# A nanobody against a Bacillales DUF1036 domain-containing protein

The target is a DUF1036 domain-containing protein from Bacillales, possibly a single domain of it.

Target sequence: MPFKFRNETNLTVWLAAAFYDPTCSSKWRKQGWFRMAPGQIITLWPGPATYSDVYFFARDTNETRKWEGNEYNVVLPLGYMGFSNGLEYYFDRCWGDPNTEPNKIRRGLIGIRATADDFTYPIR

Starting nanobody, numbered sequentially rather than by an antibody scheme: EVQLQASGGGLVQAGGSLRLSCAASGRTSSNSAMAWFRQAPGKEREFVTAINWRDGKTSYTDSVKGRFTISRDNAKNTVYLEMNSLKPEDTAVYYCATNRGRGDPPFYLEEIYNYWGQGTQVTVSS

Modelled complex:
């Protein structure tokens, strides 16, 4: 009964998400960067998708396309800038934990409200 | 776009009171929270208080609990900060901030806010 994203573009898409996590003192967790080849599906979590809101930001490698909202902003860490503009970097931490990386970006999030336990959001 | 105007600052003696206002204009119908931050000279901007529009829940940084009260007037799209028992360490530029999102993100985090007022100076003399 998962929450998933599907890349419905012909681009390589890099995605970061923020979602509810009661183990965090902030009650929110952020994860990324998920690399999505054209047509690829990723699972954000395998359990029920019935949480009220998921936030995300996404872009292609050179940021010629981006999926950016105005609901909230988040600081997203980057890795070594020579590898896909820092996007070849994994992070998984509570929202509000220090971002100690030397490279980072602040981006606006798109909010998704899942309406079913098995939910796939199309990146178009 | 949301535009915020903070006002009501001034010079006051220790132990005194001030009331700050933050008036919102523009696309204000979907604000999720309003917050106050402050920045003293040479210091990082810090969270003071917030009010959640959805459930009216308030939060305060420890140093102002019992002295400051946040409230709102939905008809005027305005948030107020009543500051009592003021101390010299409350001296700062006070900024109001908001966003348009839904849900319940950590409102104490400066990074989440899209819209910021210009600030109003509060100076507390000893």
């Amino acid at each position: 009964m998962p929450f998933k994203f599907r890349n419905e573009t012909n681009l390589t898409v890099w995605l970061a998400a923020a979602f509810y996590d009661p183990t965090c003192s902030s009650k929110w967790r952020k994860q990324g960067w998920f690399r999505m080849a054209p047509g690829q599906i990723i699972t954000l979590w395998p359990g029920p998708a019935t949480y009220s809101d998921v936030y995300f930001f996404a872009r292609d490698t050179n940021e010629t396309r981006k999926w950016e909202g105005n609901e909230y902003n988040v600081v997203l860490p980057l890795g070594y800038m020579g590898f896909s503009n820092g996007l070849e970097y994994y992070f998984d931490r509570c929202w509000g934990d220090p971002n100690t990386e030397p490279n980072k970006i602040r981006r606006g999030l798109i909010g998704i409200r899942a309406t079913a336990d098995d939910f796939t959001y199309p990146i178009r | 776009e949301v535009q915020l105007q903070a006002s009501g600052g001034g010079l006051v003696q220790a132990g005194g009171s001030l009331r700050l206002s933050c008036a919102a204009s523009g696309r204000t119908s979907s604000n999720s929270a309003m917050a106050w931050f402050r920045q003293a000279p040479g210091k990082e901007r810090e969270f003071v208080t917030a009010i959640n529009w959805r459930d009216g829940k308030t939060s305060y940084t420890d140093s102002v609990k019992g002295r400051f009260t946040i409230s709102r007037d939905n008809a005027k799209n305005t948030v107020y900060l009543e500051m009592n028992s003021l101390k010299p360490e409350d001296t700062a530029v006070y900024y109001c901030a908001t966003n348009r999102g839904r849900g319940d993100p950590p409102f104490y985090l400066e990074e989440i806010y899209n819209y910021w007022g210009q600030g109003t100076q509060v100076t507390v003399s000893s």

All structures and changes in binding are computed predictions for each variant, not measurements.

## CDR3 and neighbouring CDR2

The first step, G103T, replaces a CDR3 glycine that only grazes target D53, Y55 and Y72. The substitution is predicted to make the binder far inferior to the starting design. The threonine rests against D53 and Y55, hydrogen bonding to Y55 and, through its backbone, to Y72. However, binder S32 and G101 lose their hydrogen bonds to target Y72, and binder R102 loses its bond to target Y55. Making room for a side chain probably disturbs the surrounding loop.

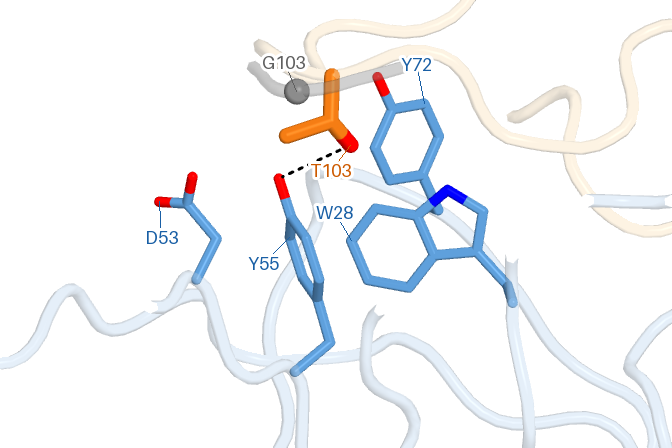
G103T beside target W28, D53, Y55 and Y72, with the old side chain in gray, the new one in orange and target residues in blue. Only one of the repeated predictions is pictured each time, with dashes for its possible hydrogen bonds; some don't hold up in repeat predictions, and the text doesn't count them.

E111D shortens a CDR3 glutamate that lies against target V74 and V75. Its side chain hydrogen bonds to the V75 backbone and to target W95, and its backbone to target R106. Predicted binding falls far below that of the starting design. The variant cannot be placed reliably, so its contacts are unknown, but aspartate may be too short to reach the same partners.

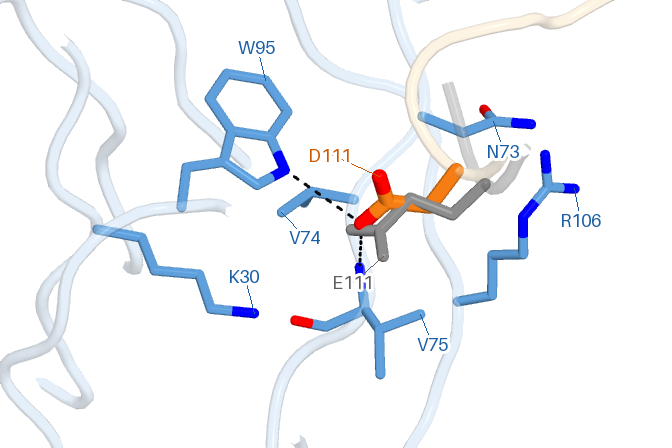
E111D with target K30, N73, V74, V75, W95 and R106.

L109M alters a CDR3 leucine resting on target W95 and G96. In the predictions, it appears to compromise binding, and leucine stays. Methionine touches the same residues, so the contacts do not explain the loss.

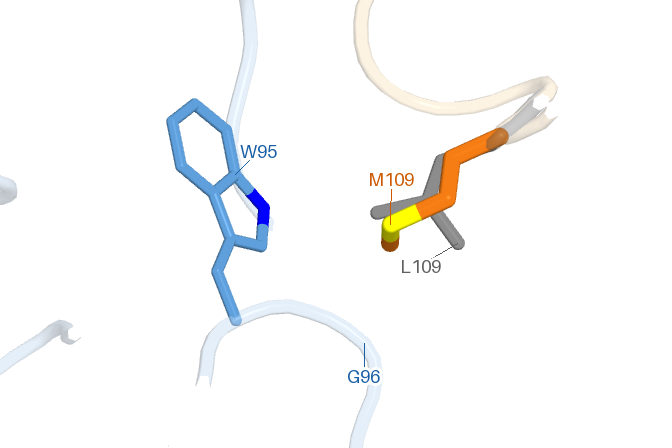
L109M next to target W95 and G96.

W53L changes a CDR2 tryptophan that has no consistent contact with the target. This variant is expected to bind better and becomes the working design. Leucine makes no lasting contact either, although the backbone of binder I112 gains a hydrogen bond to target N73. The benefit is presumably indirect, perhaps arising from how the binder's loops settle together.

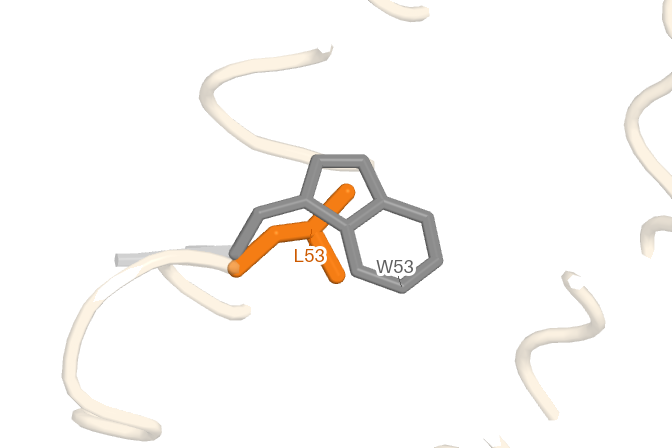
W53L, with no target residue near enough to be drawn.

## Charged positions in CDR3

The next step combines G101Y, R102I and Y113M. All three original residues form backbone hydrogen bonds: G101 to target Y72, R102 to target Y55, E71 and Y72, and Y113 to target R106. The R102 side chain also makes a salt bridge with target E71 and a hydrogen bond to the backbone of target G111. Together, the substitutions leave the binder far inferior to the working design in modelled binding, and none is kept. No dependable pose emerges. Crowding at position 101 or loss of the arginine could contribute, but this step cannot separate the three effects.

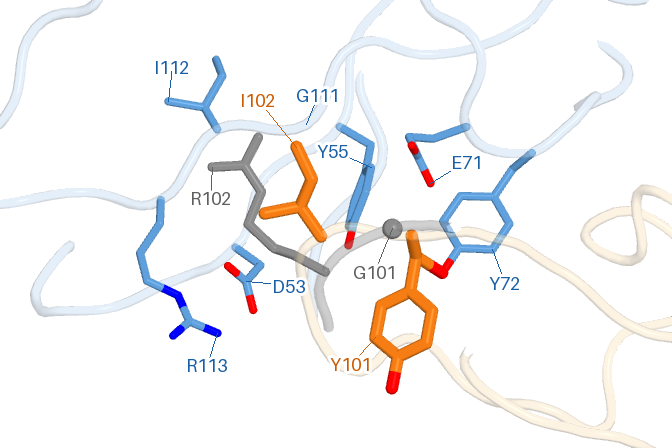
R102I and G101Y among target residues including D53, Y55, E71, Y72 and G111.

E111R reverses the charge of the binder glutamate that meets target V74, V75, W95 and R106. Computed binding drops sharply, and the working design stands. The nanobody adopts a different pose, in which the arginine lies against target F34 and hydrogen bonds to target Q31 and the backbones of T43 and L44. An arginine side chain donates hydrogen bonds where glutamate accepts them, so it probably cannot satisfy the original site.

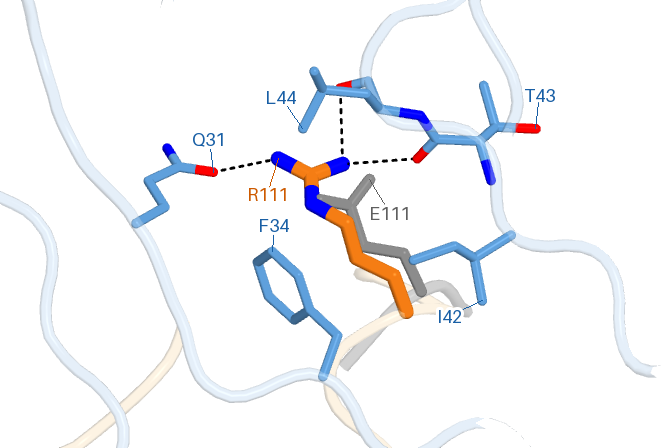
E111R with target Q31, F34, I42, T43 and L44, the old binder laid onto the new pose.

## Around target Y72

N99A trims a CDR3 asparagine that sits against target Y72. The substitution appears to boost predicted binding and joins W53L in the working design. Alanine keeps the contact, and neighbouring R100 gains a hydrogen bond from its backbone to that of Y72, while binder N114 loses its bond to target N73. The smaller side chain may let the two main chains pair more closely.

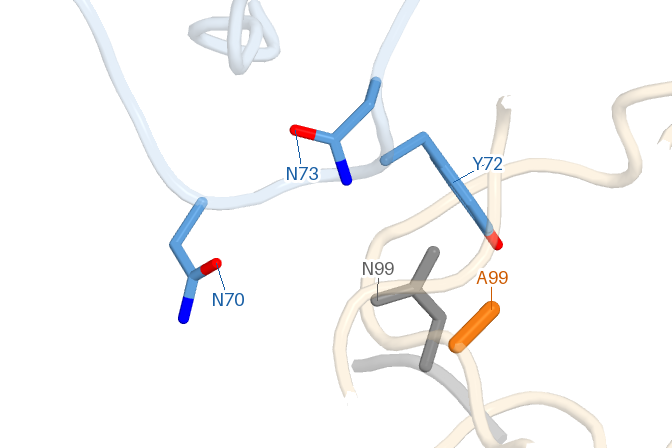
N99A beside target N70, Y72 and N73.

S32G, A33V and P105V then arrive together. In CDR1, S32 hydrogen bonds to target Y72 and A33 has no stable target contact, while in CDR3, P105 lies against target Y72 and W95. The variant is predicted to bind better, and all three substitutions are carried forward. G32 and V33 only brush Y72, whereas V105 keeps the proline's partners and adds target W28 and Y55. Binder R102 gives up its salt bridge with target E71 and its backbone bonds to E71 and Y72. Fuller hydrophobic contact with the aromatic cluster may outweigh these losses, although no single substitution can be credited.

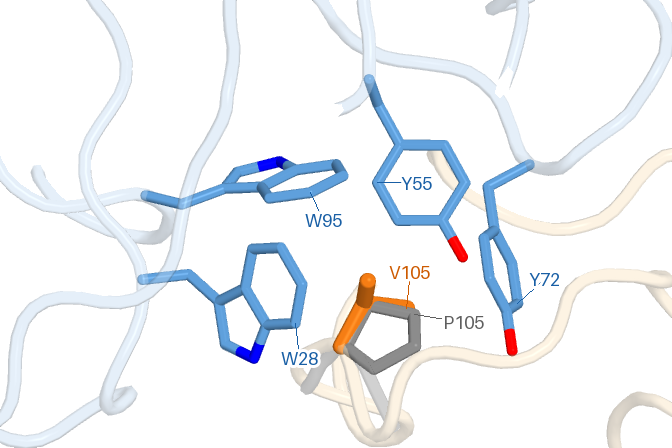
P105V among target W28, Y55, Y72 and W95.

## The body of the CDR3 loop

L109I exchanges the binder leucine on target W95 and G96 for its isomer. The result is a binder modelled as inferior to the working design, so leucine remains. Isoleucine keeps both contacts, but its surroundings shift. Binder Y108 meets target S26, and binder E111 gains a salt bridge with target K30 and packing against W95. Meanwhile, the backbones of binder R102 and I112 lose hydrogen bonds to target Y55 and N73, respectively. Since methionine also falls short, leucine's shape seems to matter beyond its hydrophobicity.

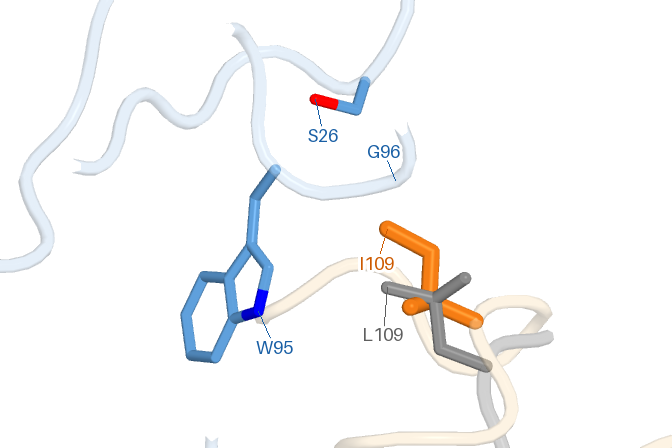
L109I with target S26, W95 and G96.

G101V adds a branched side chain to the binder glycine whose backbone bonds to target Y72. Predicted binding is far down, and the substitution is discarded. There is no trustworthy pose to inspect, but the loop may need the small size or backbone freedom of glycine here. That reading also fits the earlier variant containing G101Y.

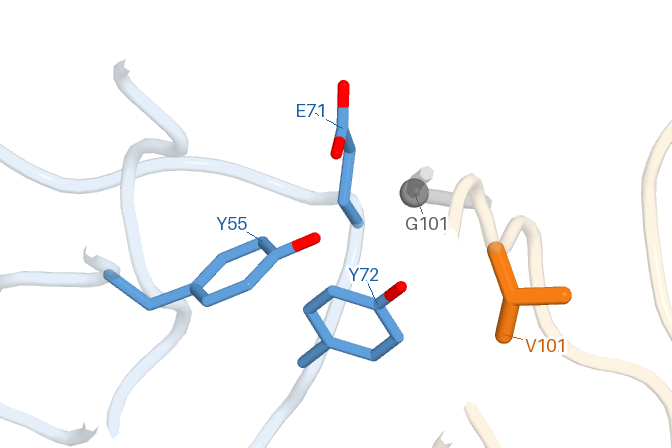
G101V beside target Y55, E71 and Y72.

G103T returns in the current working design, where the glycine backbone hydrogen bonds to target Y55 and Y72. In the predictions, it appears to compromise binding severely, and glycine is retained. Threonine contacts target W28, D53 and Y55 and hydrogen bonds to Y55 and Y72. Binder R102 even regains its salt bridge with target E71 and its bond to the backbone of target G111. These added contacts do not explain the decline. A large loss in both backgrounds suggests that the loop takes a shape that threonine fits poorly.

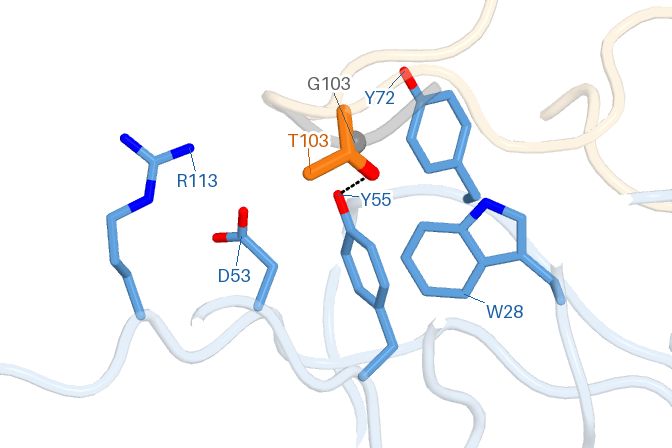
G103T with target W28, D53, Y55, Y72 and R113.

## The C-terminal side of CDR3

I112W enlarges a binder isoleucine that nestles against target Y72 and W95 while its backbone hydrogen bonds to target N73. The variant is expected to bind far worse and is dropped. Its placement is uncertain, but a bulky indole plausibly cannot fit beside the two aromatic residues without displacing the backbone.

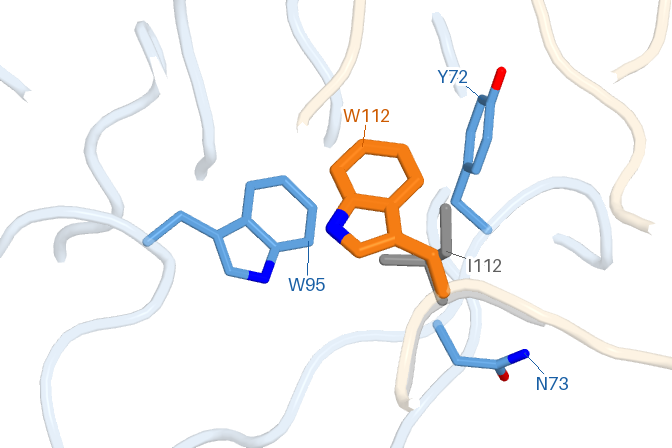
I112W beside target Y72, N73 and W95.

I112P puts proline in place of the same isoleucine, with its contacts to target Y72, N73 and W95. This is predicted to make the binder far inferior to the working design, which is unchanged. Proline preserves the packing and the main-chain pairing with N73, but loses the other backbone bond to that residue, and binder F107 leaves Y72. Binder E111 gains a salt bridge with target K30 and packing against W95, and binder N114 bonds to N73 again. Proline's rigid ring and lack of an amide hydrogen probably cost more than these gains return.

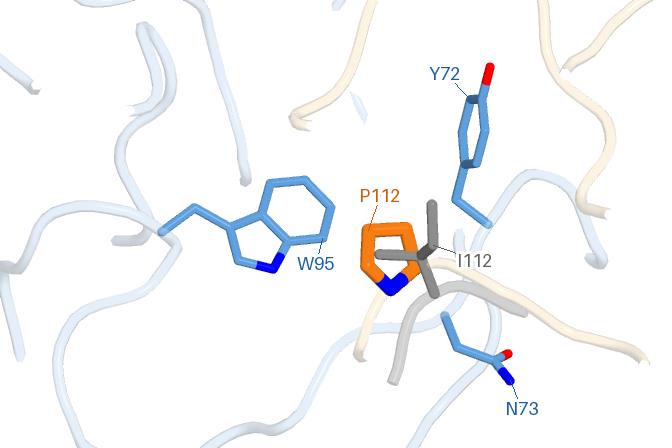
I112P beside target Y72, N73 and W95.

E111D is now made in the working design, where the glutamate still engages target V74, V75, W95 and R106. Computed binding goes down, and glutamate stays. Aspartate still touches V75 and keeps the backbone bond to R106, but loses the V74 contact and the hydrogen bonds to V75 and W95. With charge unchanged, this supports the inference that reach matters here.

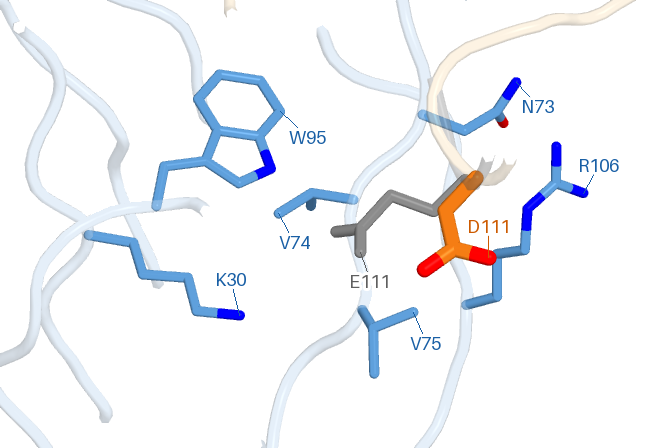
E111D among target K30, N73, V74, V75, W95 and R106.

Y113R replaces a binder tyrosine whose backbone hydrogen bonds to target R106. It appears to weaken predicted binding greatly and is not kept. No reliable complex is available to explain why. The new positive charge may be repelled by target R106, or the tyrosine ring may help support CDR3.

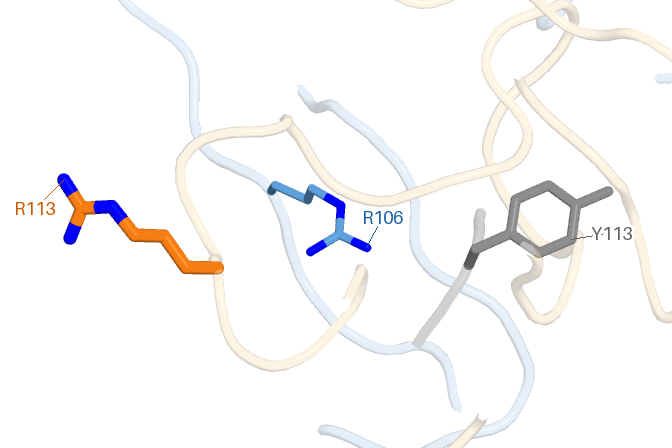
Y113R near target R106, the variant laid onto the earlier design's pose.

## The interface as a whole

The best design carries S32G, A33V, W53L, N99A and P105V. It is predicted to bind far better than the starting nanobody, and its interface is modelled with confidence.

Final sequence: EVQLQASGGGLVQAGGSLRLSCAASGRTSSNGVMAWFRQAPGKEREFVTAINLRDGKTSYTDSVKGRFTISRDNAKNTVYLEMNSLKPEDTAVYYCATARGRGDVPFYLEEIYNYWGQGTQVTVSS

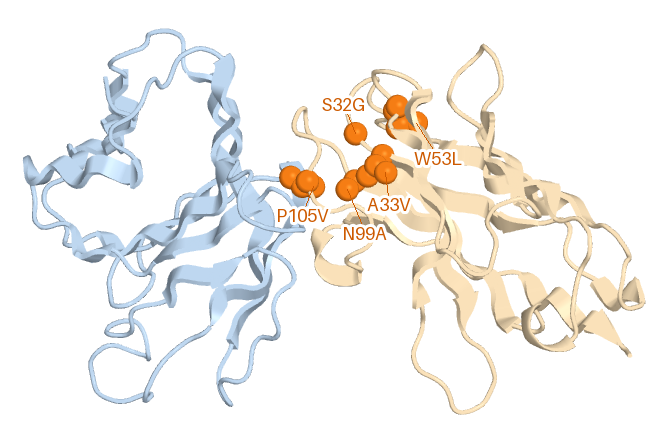
The final complex, with the target in pale blue, the binder in pale orange and side chains that differ from the start as orange spheres.

The predictions favor a CDR3 that covers target W28, Y55, Y72 and W95 with hydrophobic side chains while its backbone hydrogen bonds to target W28, Y55, Y72, N73 and R106. Binder V105, P106, F107, L109 and I112 supply much of this packing, with leucine preferred at 109 and isoleucine at 112 over the alternatives tried. Small residues suit the stretch along target Y72, namely alanine at binder position 99 and glycine at 101 and 103. Binder position 111 favors glutamate, which reaches target V75 and W95 for hydrogen bonding. Leucine at binder position 53 seems to help indirectly, while G32, V33 and V105 are supported only as a group.

On the binder, the predictions argue against adding bulk at either CDR3 glycine, shortening E111 or reversing its charge, placing tryptophan or proline at 112, and placing arginine at 113. They also caution against judging a substitution by the contacts it adds, since several variants gain a salt bridge and still fare worse.